Designing an antibody against mannose-1-phosphate guanylyltransferase

The starting design is an antibody Fv that sits across strands, loops and a helix of a mannose-1-phosphate guanylyltransferase from an unclassified Sarcina. All structures here are computer models, and all binding outcomes are predictions drawn from them.

Target sequence, possibly a single domain: MNNKRDRQKQLKYIELKTGWNDNGPAWIGFVRESHSGRMVYFNNHAFIRHSGEYSNYIDVESQEEYWISGVKKNGEDRHWAGGGIITIDKKAVNLYLSITGMKELPKSRYRIESIKDVFPVERINGVLNGKNIASKKENI

Starting design: VH: EVQLQQSGAELVKPGASVKLSCTSSGFTSNGYSFQWVKQRPEEGLEWIGRINTEHRLTKYDPKFQGKATITVDTSSNTAYLQLNSLTSEDTALYYCTRILLVGGVIFEYWGQGTLVTVSA VL: DIQMTQSPASLSASVGETVTITCRASGNVNGFLSWFQQKQGKSPQLLVYSTSNRVDGVPSRFSGSGSGTQYSLKINSLQPEDFGTYYCQHGLRAPTTFGGGTKLEIK

H: marks heavy-chain residues and L: light-chain residues, while unprefixed residues belong to the target. Numbering runs sequentially along each chain.

At the start, H:R50 forms a salt bridge with E64, H:N52 hydrogen-bonds to E64, and L:G91 bonds to Q63 through its backbone. H:H55 rests against L16 and W27, L:F32 covers I48, V60 and L128, and CDR-H3 reaches the helix at R123 and V127.

1. Suppose someone swaps in L to N at position H:57 and I to R at H:99. Would that be a predicted upgrade for binding? Result: Yes, an upgrade, and this mutant becomes the running best. In CDR-H2, leucine lies against L16 and T18. Asparagine keeps T18 and hydrogen-bonds to E64, plausibly a good use of an amide beside a carboxylate. In CDR-H3, H:I99 grazes Q63, while arginine finds no lasting partner. Neither mutation can be credited alone.

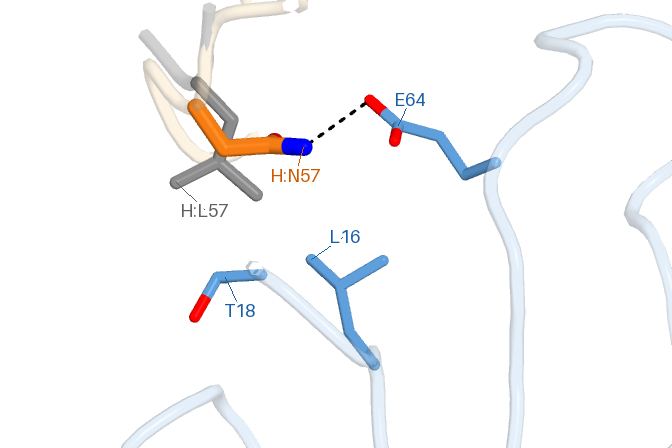
L to N at H:57 near L16, T18 and E64, with the old side chain gray, the new one orange and target residues blue. Each close-up shows one of several predicted models, with close polar atoms joined by dashes; some don't hold up in repeat predictions, and the text doesn't count them.

2. Do N to R at position H:52 and G to E at H:103 help or hurt predicted binding? Result: They hurt badly. The mutant cannot be placed reliably, so its contacts are unknown. H:N52 hydrogen-bonds to E64, and arginine may be too long for that spot despite its complementary charge. H:G103 has no regular contact, but replacing it could restrict CDR-H3.

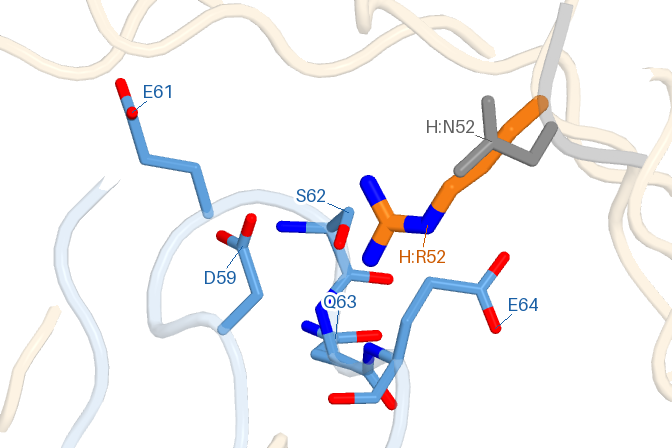
N to R at H:52, laid onto the earlier pose, near E61, S62, Q63 and E64.

3. What affinity change is expected from K to L at position H:59 with Y to V at L:49? Result: A large decrease. Again the placement is uncertain. H:K59 only brushes K17, T18 and E65, and the framework residue L:Y49 only brushes V127. Losing a positive charge near glutamate, or aromatic support beneath the loops, might matter, but such light contacts leave the drop unexplained.

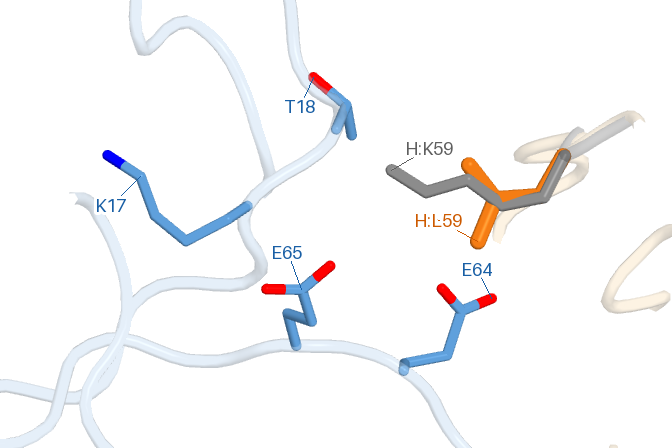
K to L at H:59, laid onto the earlier pose, near K17, T18, E64 and E65.

4. Is G to I at position L:31 with R to G at L:93 a predicted upgrade over the running best? Result: Yes, a large one, and both mutations carry forward. In CDR-L3, arginine leans on I58, whereas glycine makes a backbone-to-backbone hydrogen bond with Q63. Removing the side chain may let the loop settle closer. Neither residue at L:31 makes a lasting contact. Elsewhere, H:K59 gains a bond to the K17 backbone and a salt bridge with E64.

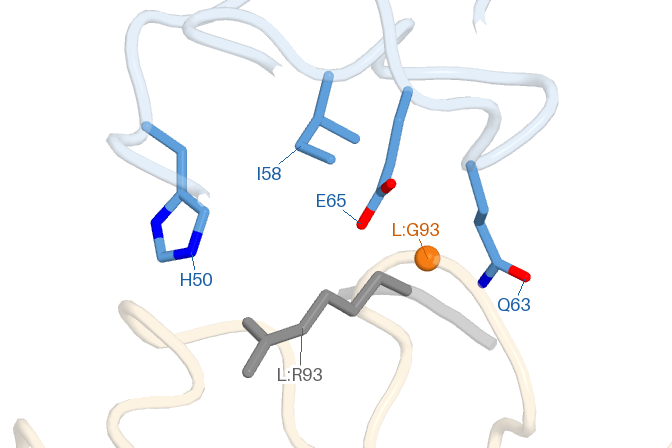
R to G at L:93 near H50, I58, Q63 and E65.

5. Would one anticipate lower predicted affinity from G to N at position H:103 with G to S at L:93? Result: Yes, weaker binding is predicted. H:N103 goes from glycine's lack of contact to just skimming N132 and I133. L:S93 loses the Q63 backbone bond and only grazes H50, I58 and E65, while H:K59 loses its salt bridge. Either loop may need the freedom glycine allows.

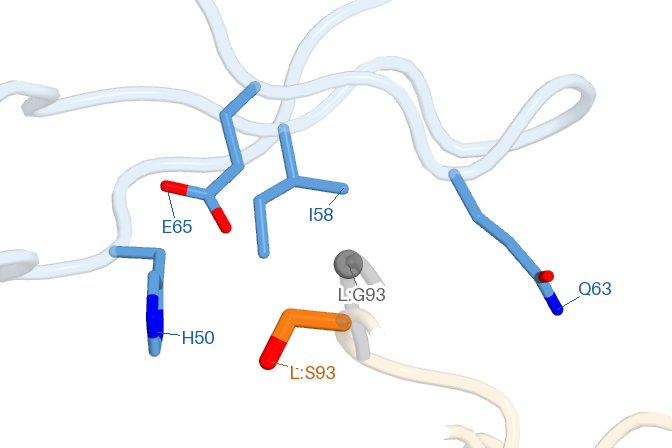
G to S at L:93 near H50, I58, Q63 and E65.

6. Suppose we introduce V to N at position H:105 and S to L at L:50. Is that a predicted upgrade? Result: No, more of a wash, so the running best stands. H:105 stays clear of the target either way. Leucine lacks the hydroxyl of L:S50 and gives up its hydrogen bond to the V127 backbone. The pose shifts, and H:R50 lets go of Q63, but H:N52 bonds to E64 and L:F32 reaches I58, which may compensate.

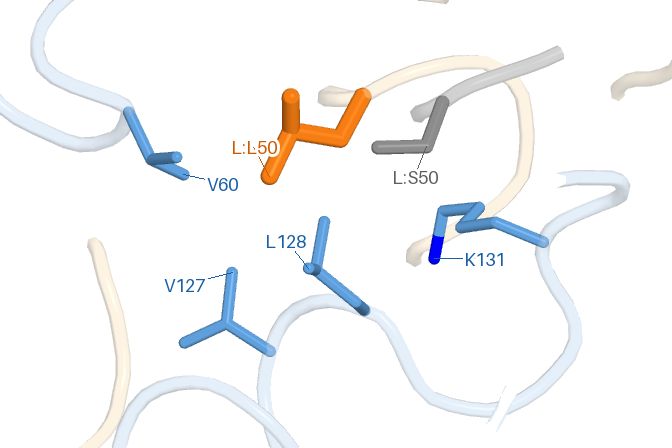
S to L at L:50 near V60, V127, L128 and K131.

7. Do Y to R at position H:32 and G to S at L:93 help or hurt in the prediction? Result: They hurt greatly. In CDR-H1, tyrosine lies against E61 and hydrogen-bonds to it. Arginine instead bonds to H45 and touches S62, placing its positive charge near R123, where repulsion is likely. L:S93 again loses the Q63 bond, and the pose shifts.

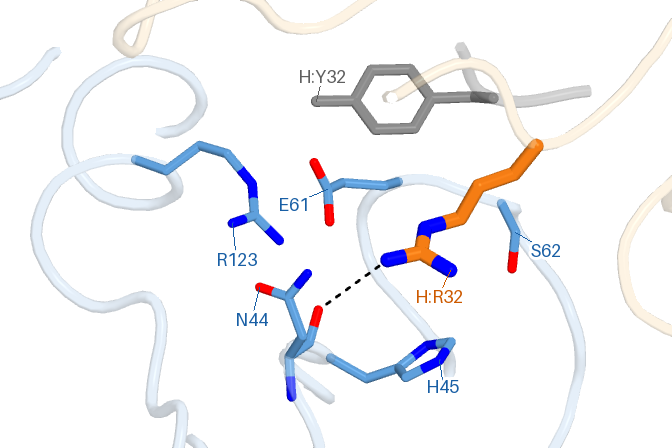
Y to R at H:32 near H45, E61, S62 and R123.

8. What affinity change is expected from L to V at position H:101, N to D at L:30 and G to S at L:91? Result: An increase, giving a new running best. Valine keeps leucine's contacts with R123 and V127 and adds E61. In CDR-L1, L:N30 only skims R38, R49 and H50, but the negative aspartate forms a salt bridge with R38. L:S91 retains the backbone bond to Q63 and nestles against it. Any of these may contribute. L:G93 loses its Q63 bond, so that bond appears dispensable.

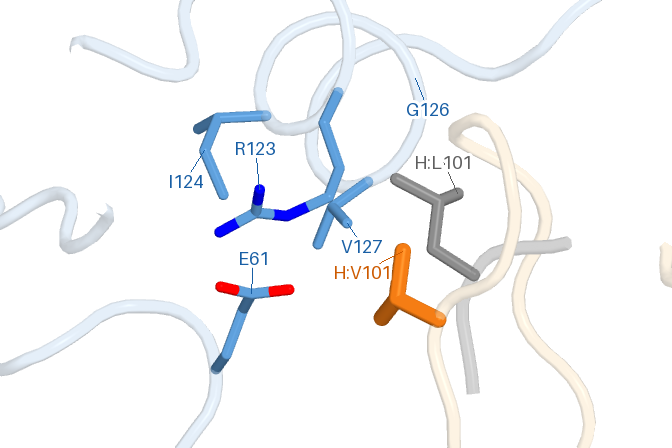
L to V at H:101 near E61, R123 and V127.

9. Is E to S at position H:54 with D to M at L:30 a predicted upgrade over the running best? Result: No, a steep downgrade. H:E54's hydrogen bond to H45 and L:D30's salt bridge with R38 both disappear. The antibody adopts a different pose, with serine against T18 and G19 and methionine against M39 and I124. The two acidic side chains may help fix its orientation.

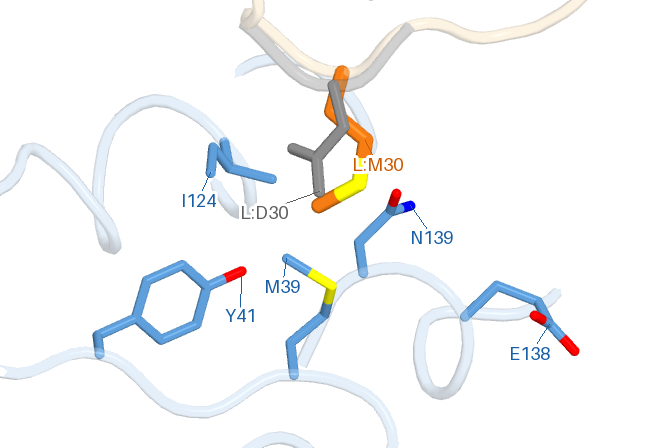
D to M at L:30 near M39 and I124, with the old binder laid onto the new pose.

10. Is the mutant with I to L at position L:31 and S to N at L:52 expected to bind less well than the running best? Result: Yes, binding is predicted to weaken. Isoleucine lightly touches L128, and leucine loses even that. L:N52 grazes K131, which serine does not, while H:V105 loses contact with K131. Isoleucine's branching may fit better, but these small changes offer no firm explanation.

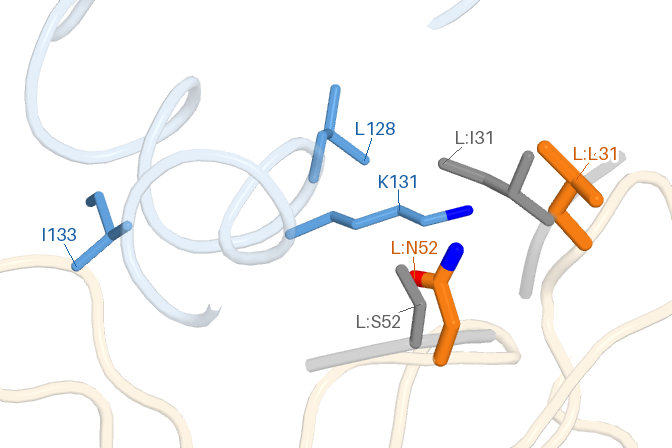
I to L at L:31 and S to N at L:52 near L128, K131 and I133.

11. Suppose someone restores starting residues with R to I at position H:99, D to N at L:30 and S to G at L:91. Would predicted binding improve? Result: No, it is a downgrade. Neutral L:N30 trades the R38 salt bridge for a bond to the R49 backbone. L:G91 loses serine's close contact and bond with Q63. H:I99 grazes Q63, where arginine has no regular partner. The lost charge pair is a plausible cause, though it is not isolated.

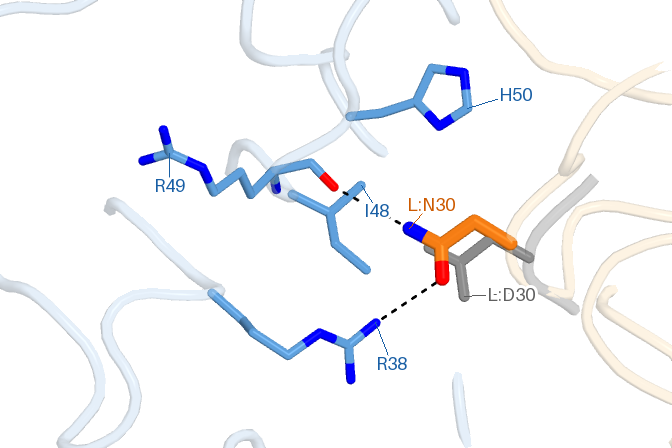
D to N at L:30 near R38, I48, R49 and H50.

12. Do L to D at position H:100 and L to F at L:92 help or hurt predicted binding? Result: They help, and both join the running best. Phenylalanine meets H50 and I58 just as leucine does, and its broad ring may cover them better. Neither residue at H:100 holds a target contact, so any effect there is probably indirect. H:N52 engages E64 and H:N57 reaches L16, while H:V101 leaves R123 and V127.

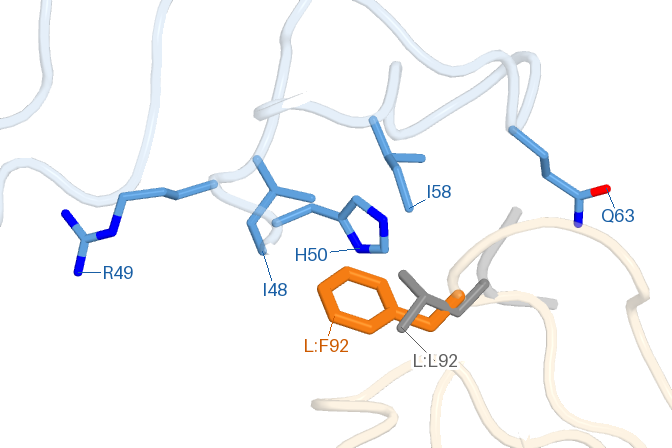
L to F at L:92 near H50, I58 and Q63.

13. What affinity change is expected from R to K at position H:99 with S to G at L:91? Result: None to speak of, and the running best is kept. By now H:R99 bonds to the E61 backbone and lies against Q63. Lysine, also a positive donor, preserves the E61 bond. Glycine gives up L:S91's hydrogen bond to Q63, suggesting that serine is optional here.

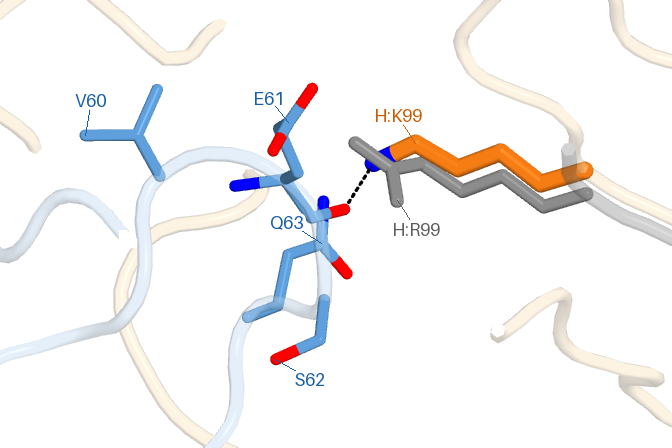
R to K at H:99 near V60, E61, S62 and Q63.

14. Is the combination of S to L at position L:52, S to F at L:91 and F to R at L:92 a predicted upgrade? Result: No, a large downgrade. L:L52 reaches N129 and G130, where serine makes no contact. L:F91 presses against Q63 and bonds to it through the backbone. L:R92 replaces the ring's contacts with H50 and I58 by hydrogen bonds to H50 and the R49 backbone. The pose shifts and CDR-H2 loses contacts with W27, L16 and K17, perhaps because of crowding at CDR-L3.

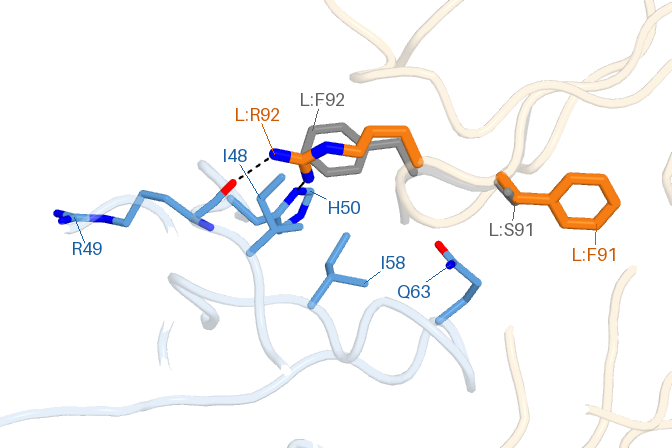
F to R at L:92 and S to F at L:91 near R49, H50, I58 and Q63.

15. Would one anticipate lower predicted affinity from I to S at position H:106 with G to D at L:93? Result: Yes, much weaker binding is predicted. Both residues at H:106 merely brush V127. Aspartate skims H50 and I58 as glycine does, but adds a negative charge near E65, which may repel it. H:K59 and H:R99 lose their bonds to the K17 and E61 backbones.

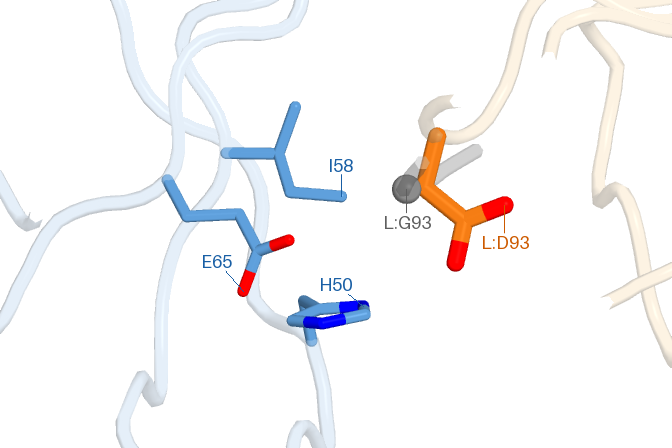
G to D at L:93 near H50, I58 and E65.

The best design overall is mutant 12, predicted to bind far better than the start, with a confidently modeled interface. It carries the mutations from mutants 1, 4, 8 and 12.

Final design: VH: EVQLQQSGAELVKPGASVKLSCTSSGFTSNGYSFQWVKQRPEEGLEWIGRINTEHRNTKYDPKFQGKATITVDTSSNTAYLQLNSLTSEDTALYYCTRRDVVGGVIFEYWGQGTLVTVSA VL: DIQMTQSPASLSASVGETVTITCRASGNVDIFLSWFQQKQGKSPQLLVYSTSNRVDGVPSRFSGSGSGTQYSLKINSLQPEDFGTYYCQHSFGAPTTFGGGTKLEIK

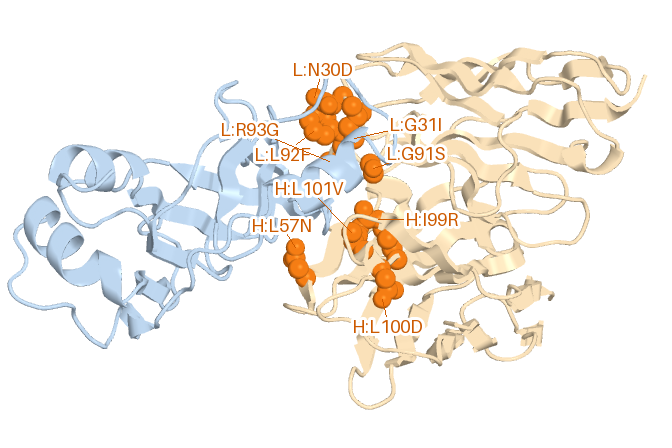
The final complex, with the target pale blue, the binder pale orange and side chains that differ from the start as orange spheres.

What does this target want? Mutations always come in groups here, so single-position preferences are inferences. The predictions favor hydrogen-bond donors around the stretch from E61 to E64: H:R50, H:N52 and H:N57 at E64, and arginine or lysine at H:99 for the E61 backbone. They favor an acid at L:30 facing R38, and aromatic rings at L:32 over I48 and V60, at L:92 over H50 and I58, and at H:55 against L16 and W27. At the helix, L:I31 meets L128 and the polar L:N53 bonds to the V127 backbone. CDR-L3 does best with serine or glycine at L:91 and glycine at L:93.

The predictions argue against bulk at L:91, any tested side chain at L:93 or H:103, arginine at H:52 or L:92, a positive charge at H:32 near R123, and removing the acid that faces R38.